# Nanobody mutations at the GIY-YIG domain of UvrC

The target is the GIY-YIG domain of UvrABC system protein C from Prochlorococcus marinus.

Target sequence: NDPGCYLMKDGEDRLLYVGKSKKLRNRVRSYFRSGNELSPRISLMVRQVADIELIVTDNESEALTLESNLIKSHQPYFNV

Starting nanobody, numbered sequentially along the chain: QVQLQESGGGLVQAGGSLRLSCAASGSDLDDYFFGWYRQAPGKQRELVAVIFLAGTREADSVKGRFTISRDNAKNTVYLQMDSLRPEDTAVYYCNAKDIENSALRYWGQGTQVTVSS

Folding the sequences together gives this model.
Amino acid sequence: NDPGCYLMKDGEDRLLYVGKSKKLRNRVRSYFRSGNELSPRISLMVRQVADIELIVTDNESEALTLESNLIKSHQPYFNV
Amino acid sequence: QVQLQESGGGLVQAGGSLRLSCAASGSDLDDYFFGWYRQAPGKQRELVAVIFLAGTREADSVKGRFTISRDNAKNTVYLQMDSLRPEDTAVYYCNAKDIENSALRYWGQGTQVTVSS
Repeated sequence: NDPGCYLMKDGEDRLLYVGKSKKLRNRVRSYFRSGNELSPRISLMVRQVADIELIVTDNESEALTLESNLIKSHQPYFNV
Repeated sequence: QVQLQESGGGLVQAGGSLRLSCAASGSDLDDYFFGWYRQAPGKQRELVAVIFLAGTREADSVKGRFTISRDNAKNTVYLQMDSLRPEDTAVYYCNAKDIENSALRYWGQGTQVTVSS
């Protein structure tokens, strides 16, 4: 359960959302637990997810940099 | 490592129903993204449905007719297929992907579903 970025993808391998976390497993699972309270926008994103990719980093600083670069280069629909 | 065993395929009349089962064995299965894919002769394999924890998604082509579910106690993933059509005829494959190690993907052997008119 490492720091890094998680990439939420739809069924056509399109990148929907990029996030970072100190504990990737815990953060990713929180999106899919019963009874979670997600904003309507995030809930709509989660219902489109068909695949998730994790990129582990050495520390939080590297995760932040990676997240920023992924958002800039891909401009995922649900990141604003 | 994960081993997947599909069952429940067969021949069914249009409008009928089938339930596919995918029995999974291995460690840490709660961290796996499970899916059903299908491949008809001469066509590309396509995603049918996915499940992770409580989250599910069915492809638009089967939405409202197919439902993916999971029984955690039996470590088994199901695909309930209702209102079947001849175009649903295909080999259906169970897939598991480890979300913590995205290179680890596992496939079952496939189960044939044939829908006759």

All structures and binding outcomes described here are computer predictions, not measurements.

## CDR3 and its neighbours

What happens with valine in place of the nanobody's Ile99?

The mutant is a far poorer predicted binder, and the starting sequence remains the working design. Ile99, in CDR3, only grazes target Val28 and Leu54. With valine, which is one carbon smaller, the nanobody has no reliable modelled position on the target. Such slight contacts do not explain so large a drop.

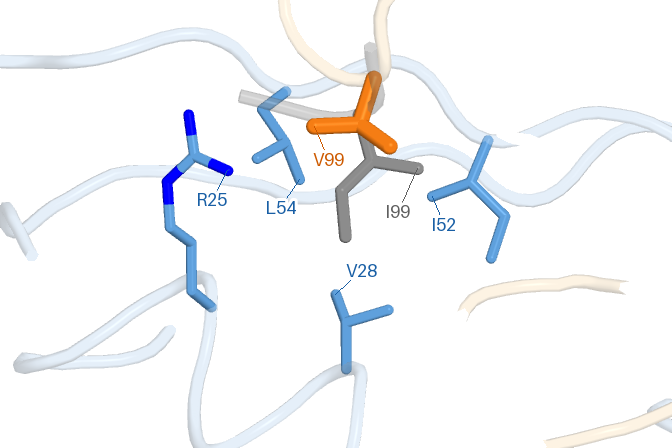
Valine in place of Ile99 near target Val28 and Leu54, with the old side chain in gray, the new one in orange and target residues in blue. In every panel, a dashed line is a polar contact in that particular model; the discussion ignores those that don't recur across predictions.

How does the nanobody fare with phenylalanine in place of Ala54, tyrosine in place of Lys97 and isoleucine in place of Ser102?

Predicted binding is much poorer, and the mutations are dropped. Ala54 in CDR2 makes a backbone-to-backbone hydrogen bond with target Phe32 and rests against target Ser34. Lys97 in CDR3 forms a salt bridge with target Asp51 and a hydrogen bond to the backbone of target Ile52, while nearby Ser102 has no lasting contact. The mutant's placement is uncertain. Losing the lysine's charge or crowding the alanine's site could be responsible, but the effects cannot be separated.

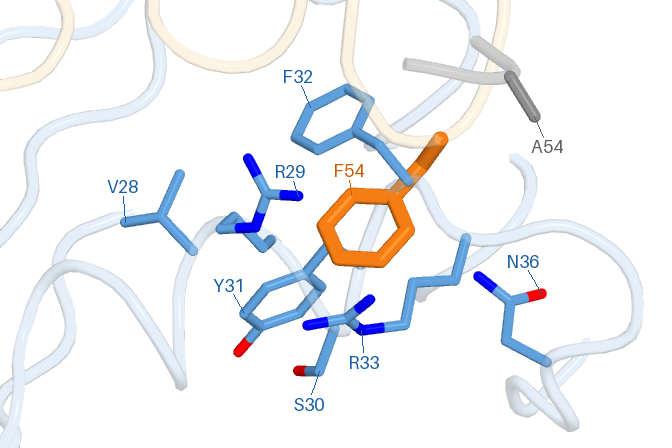
Phenylalanine in place of Ala54 near target Phe32 and Arg33, with the mutant laid onto the earlier design's pose.

## The hydrophobic centre and its edges

What does valine in place of Phe33 do?

It makes a poorer predicted binder, so the phenylalanine stays. This CDR1 ring lies against Ala50 and Ile52 on a target strand, whereas valine only brushes target Asp51 and Ile52. The nanobody's Phe52 picks up contacts with that stretch, but its Leu53 loses target Phe32 and its Ala54 loses both Phe32 and Ser34. Valine may be too short to fill the space without disturbing CDR2.

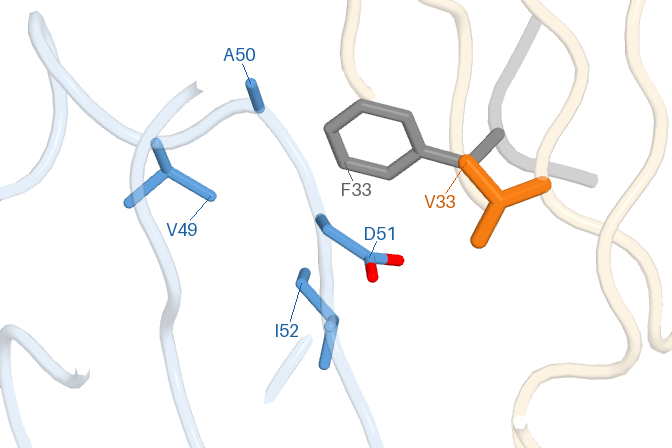
Valine in place of Phe33, beside target Ala50, Asp51 and Ile52.

What follows from glutamate in place of Leu53?

This mutant is a far poorer predicted binder and is set aside. Leu53 in CDR2 sits against Arg29 and Phe32 on a target helix, and with glutamate no dependable binding arrangement emerges. An acid might seem a good partner for arginine, but the site probably needs a nonpolar group to cover the phenylalanine ring and the arginine's hydrocarbon stem.

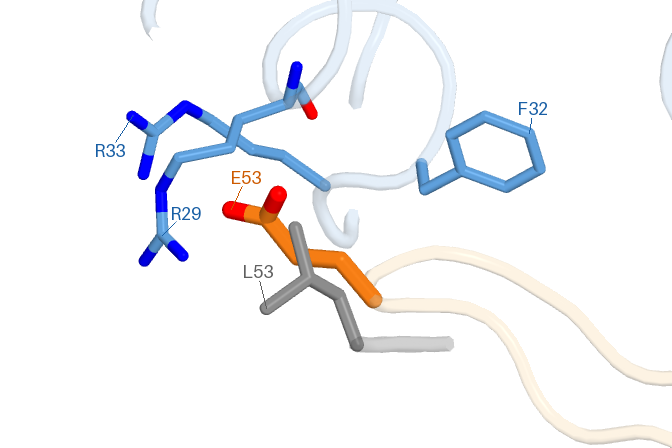
Glutamate in place of Leu53 near target Arg29 and Phe32, with the mutant laid onto the earlier design's pose.

What about phenylalanine in place of Asp31, tyrosine in place of Leu53 and lysine in place of Arg105?

The result is a poorer predicted binder, and the working design stands. Asp31 in CDR1 forms salt bridges with target Arg25 and Arg29, while its replacement lies against target Arg29, Phe32 and Arg33. Tyr53 keeps target Phe32 but trades Arg29 for Val46. In CDR3, Lys105 fails to keep the arginine's salt bridge with target Asp51.

The whole nanobody shifts, gaining a salt bridge from its Asp28 to target Arg29 but losing the backbone bond from its Ala54 to target Phe32. The new contacts apparently do not repay the losses, though no single mutation can be blamed.

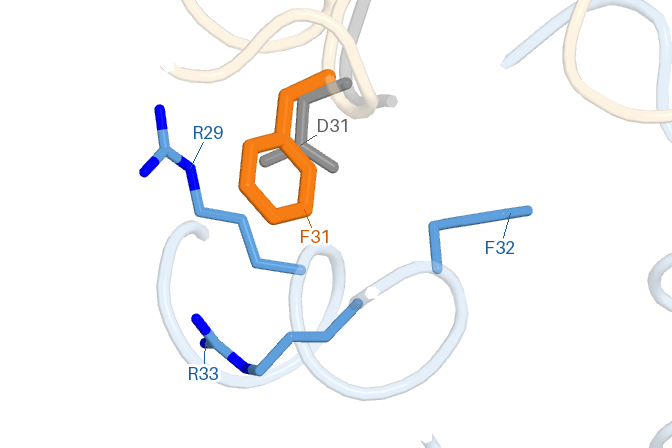
Phenylalanine in place of Asp31 near target Arg29, Phe32 and Arg33, with the old binder laid onto the new pose.

## CDR2 around the target's Phe32

What comes of histidine in place of Gly55?

A better predicted binder results, and it becomes the working design. Gly55 in CDR2 has no side chain and hardly reaches target Phe32. Histidine packs against target Phe32 and Arg47 and hydrogen-bonds to the backbone of target Val49. Its flat, polar ring seems well suited to a spot offering both a nonpolar surface and an available backbone group.

Elsewhere, Ser102 gains a hydrogen bond to the backbone of target Leu54. The nanobody's Asp31 and Lys97 lose some packing but keep their salt bridges.

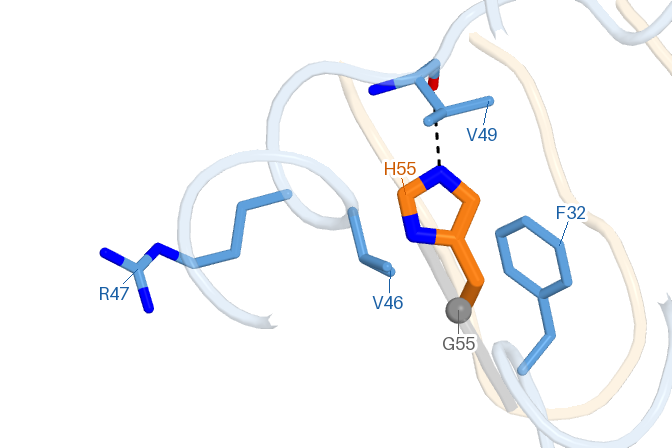
Histidine in place of Gly55, among target Phe32, Arg47 and Val49.

How does a mutant with threonine in place of Asp30, tyrosine in place of Phe33 and arginine in place of His55 compare?

It is a much poorer predicted binder, so none of these is kept. In the working design, Asp30 in CDR1 bonds through its backbone to target Arg29, Phe33 covers target Val49 through Ile52, and His55 lies against target Phe32 and Arg47. The mutant cannot be placed with confidence. A positive charge near target Arg47 or a hydroxyl on the nonpolar patch might be costly, but neither is tested alone.

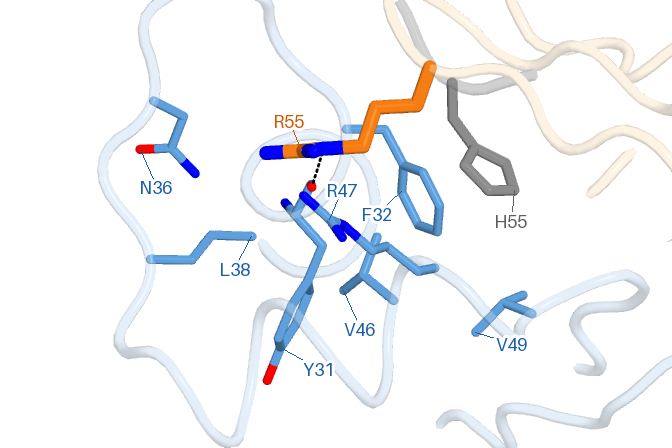
Arginine in place of His55, near target Phe32, Arg47 and Val49.

What is the effect of isoleucine in place of the nanobody's Phe52?

Predicted binding is poorer, and the phenylalanine is retained. Both side chains touch target Phe32 from CDR2, and no other contact changes, so the contacts alone do not explain the result. A branched hydrocarbon may simply fit that surface less well.

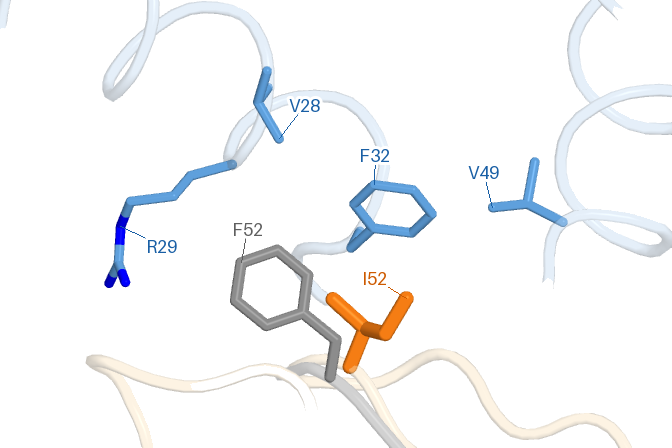
Isoleucine in place of Phe52, next to target Phe32.

What happens with tyrosine in place of Phe52, asparagine in place of Leu53 and tyrosine in place of Glu100?

Together they give a poorer predicted binder and are not carried forward. Tyr52 still meets target Phe32, but Asn53 has none of the leucine's hold on target Arg29 and Phe32. In CDR3, Tyr100 lies against target Arg25 and Leu54 without the glutamate's salt bridge to Arg25. The backbone bonds from the nanobody's Asp30 and Ala54 also disappear. The combined losses along the target helix plausibly account for the decline.

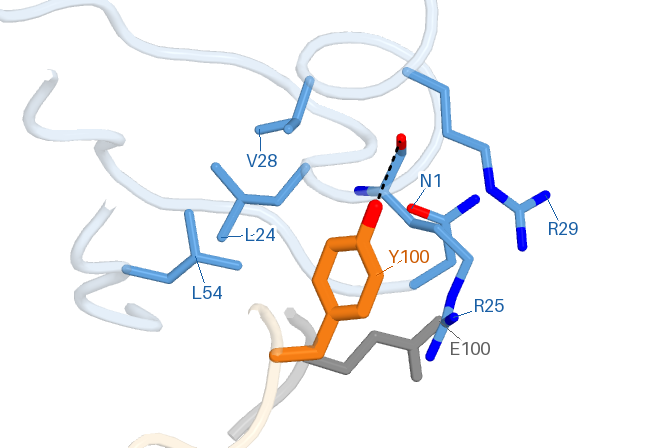
Tyrosine in place of Glu100, near target Arg25 and Leu54.

And leucine in place of Phe52?

The mutant is a poorer predicted binder, leaving the working design as it is. Like isoleucine, leucine preserves the contact with target Phe32 and adds nothing new. Being hydrophobic is evidently not enough at this position, and shape may matter.

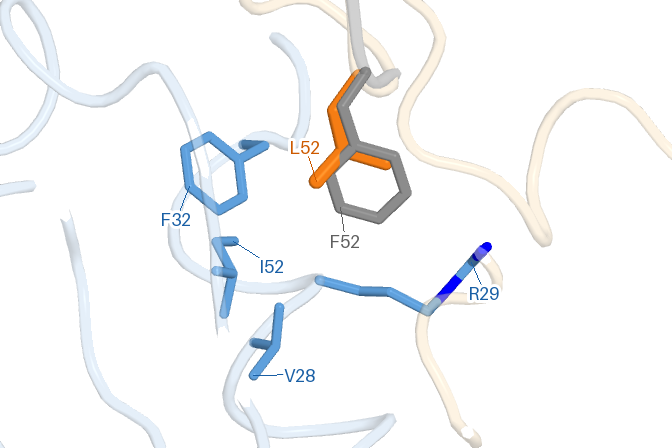
Leucine in place of Phe52, near target Arg29 and Phe32.

## The target backbone from Val46 to Val49

What does asparagine in place of Arg57 do?

It leaves predicted binding about the same, and the working design keeps arginine. Arg57 in CDR2 leans on target Gln48 and hydrogen-bonds to its backbone. The shorter asparagine gives up the packing but bonds to the backbone of both target Gln48 and Val49. The exchange looks even, suggesting that a positive charge is unnecessary here.

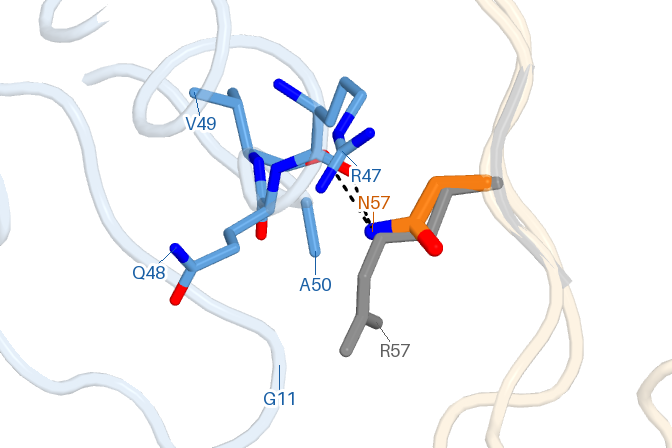
Asparagine in place of Arg57, beside target Gln48 and Val49.

How does asparagine in place of Phe52 fare?

This mutant is neither a better nor a poorer predicted binder to any clear degree, and it is not adopted. Asparagine still touches target Phe32 and adds hydrogen bonds to the backbone of target Val46 and Val49. The nanobody's framework residues Tyr37 and Leu47 also reach target Gly11.

In return, Asp31 loses target Arg25, Leu53 loses target Arg29, and Ala54 loses its backbone bond to target Phe32. The new polar bonds, which leucine and isoleucine side chains cannot make, may help offset the missing ring.

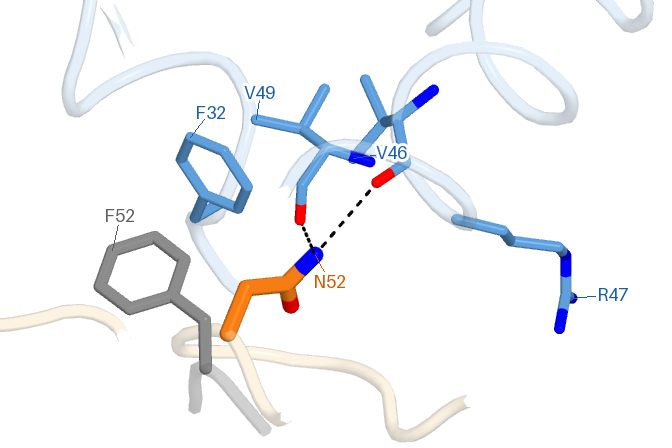
Asparagine in place of Phe52 near target Phe32, Val46 and Val49, with the old binder laid onto the new pose.

## The charged rim

What comes of serine in place of Asp30, asparagine in place of Leu53 and glycine in place of Arg105?

The nanobody becomes a far poorer predicted binder, and all three mutations are discarded. The original residues supply a backbone bond to target Arg29, nonpolar cover for target Arg29 and Phe32, and a salt bridge to target Asp51, respectively. No trustworthy placement is found for the mutant. Losing support on both helix and strand is a likely cause, although each mutation's share is unknown.

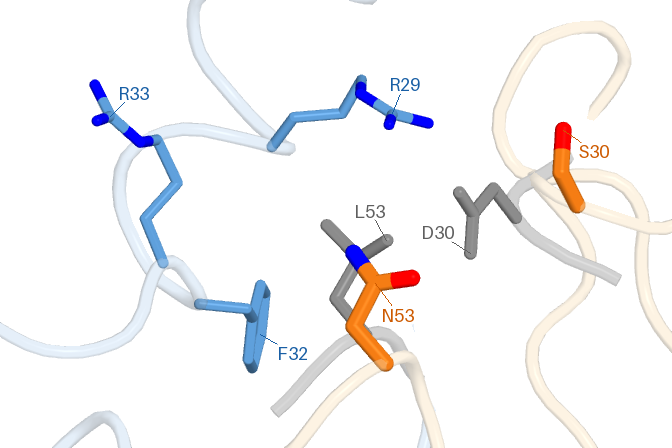
Asparagine in place of Leu53 and serine in place of Asp30, near target Arg29 and Phe32.

What about glutamate in place of Asp31, asparagine in place of Arg57 and valine in place of Ile99?

This combination is a better predicted binder and takes over as the working design. Glu31 keeps the salt bridges to target Arg25 and Arg29 with a longer side chain, Asn57 again bonds to the backbone of target Gln48 and Val49, and Val99 only skims target Val28 and Leu54. The nanobody's Phe52 and Glu100 both gain contact with target Arg29, while its Ser102 loses the bond to target Leu54.

The glutamate's reach may help, but it is not tested alone. Val99 is tolerated here despite its large cost in the starting sequence, so its effect seems to depend on the other residues present.

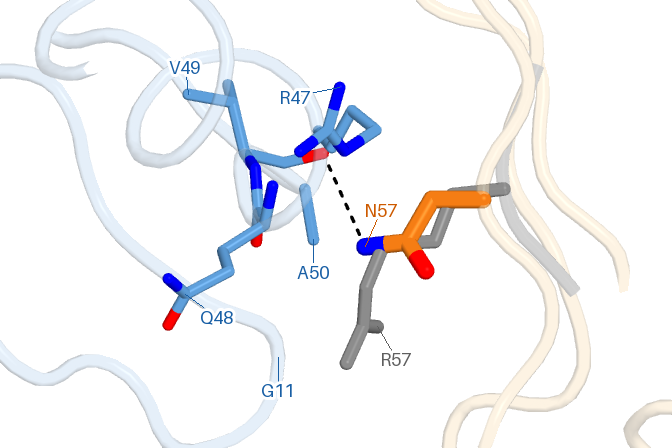
Asparagine in place of Arg57, with target Arg47, Gln48 and Val49.

What follows from methionine in place of Phe52, histidine in place of Lys97 and glutamine in place of Glu100?

Predicted binding is far poorer, so the working design is unchanged. Phe52 lies against target Arg29 and Phe32, Lys97 pairs with target Asp51, and Glu100 pairs with target Arg25 and Arg29. The mutant has no convincing modelled position. Glutamine is neutral and histidine mostly so, which may undo the charge pairing of CDR3, though the lost ring could also contribute.

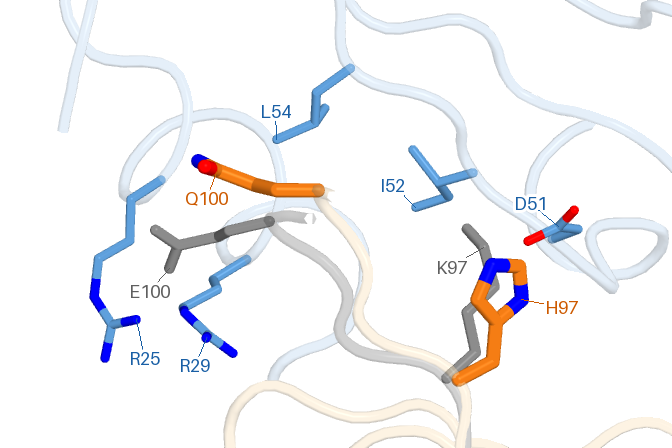
Glutamine in place of Glu100 and histidine in place of Lys97 near target Arg25, Arg29 and Asp51, with the mutant laid onto the earlier design's pose.

## The target strand from Ala50 to Leu54

What is the effect of leucine in place of Phe33?

It yields a better predicted binder, which is the new working design. The phenylalanine covers target Ala50 and Ile52, whereas leucine settles against target Asp51 and Ile52. The nanobody's Phe52 now reaches target Ile52 too, although its Glu100 loses the salt bridge to target Arg29. Leucine may be long enough to meet the strand, unlike valine, while leaving room for the neighbouring ring.

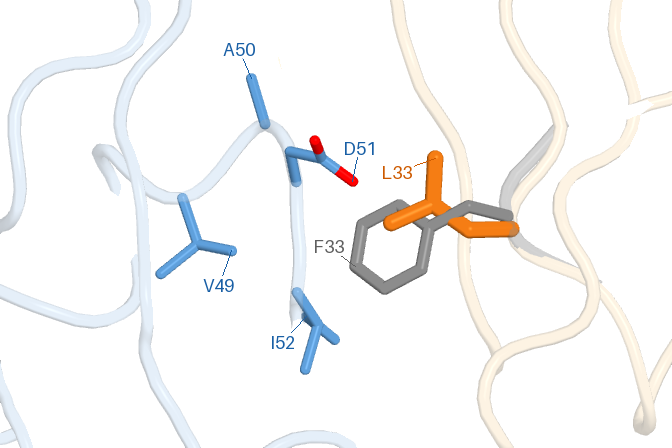
Leucine in place of Phe33, beside target Ala50, Asp51 and Ile52.

What happens with asparagine in place of Ser102?

The mutant is a roughly equal predicted binder, and serine stays. In the working design, this CDR3 serine once again bonds to the backbone of target Leu54. Asparagine keeps that bond and adds packing against target Glu53, but the nanobody's Lys97 loses its salt bridge with target Asp51. Gain and loss appear to cancel.

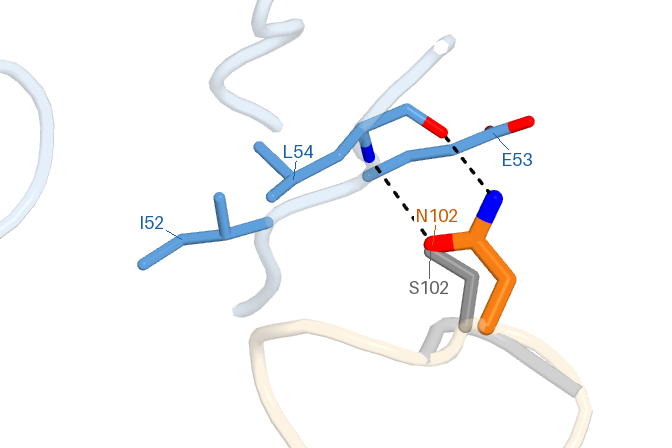
Asparagine in place of Ser102, next to target Glu53 and Leu54.

## The whole interface

The best design overall carries glutamate in place of Asp31, leucine in place of Phe33, histidine in place of Gly55, asparagine in place of Arg57 and valine in place of Ile99. It is a far better predicted binder than the starting nanobody, and its interface is modelled with confidence.

Final sequence: QVQLQESGGGLVQAGGSLRLSCAASGSDLDEYLFGWYRQAPGKQRELVAVIFLAHTNEADSVKGRFTISRDNAKNTVYLQMDSLRPEDTAVYYCNAKDVENSALRYWGQGTQVTVSS

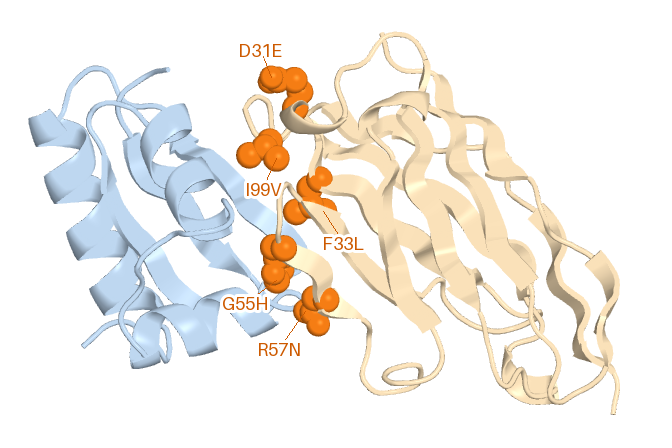
The final complex, with the target in pale blue, the binder in pale orange and the side chains that differ from the start as orange spheres.

What does this target want from a binder?

The predictions favor a well-fitted nonpolar centre over target Phe32 and Ile52, supplied by the nanobody's Leu33, Phe52 and Leu53. Beside it they favor His55, which combines ring packing with a backbone hydrogen bond, and they retain Ala54 with its backbone bond to target Phe32. Nanobody positions 57 and 102 accept more than one polar side chain able to bond to the target's backbone.

At the rim, the favored designs place acids at nanobody positions 31 and 100, facing the target helix that carries Arg25 and Arg29, and set Lys97 and Arg105 against target Asp51. The evidence for these charges is less direct, since they are changed only alongside other mutations.

The predictions argue against valine at nanobody position 33, leucine or isoleucine at 52, glutamate at 53, and combinations that strip away the rim's charges. They also call for care at position 99, where even a small change can be costly in one sequence and tolerated in another.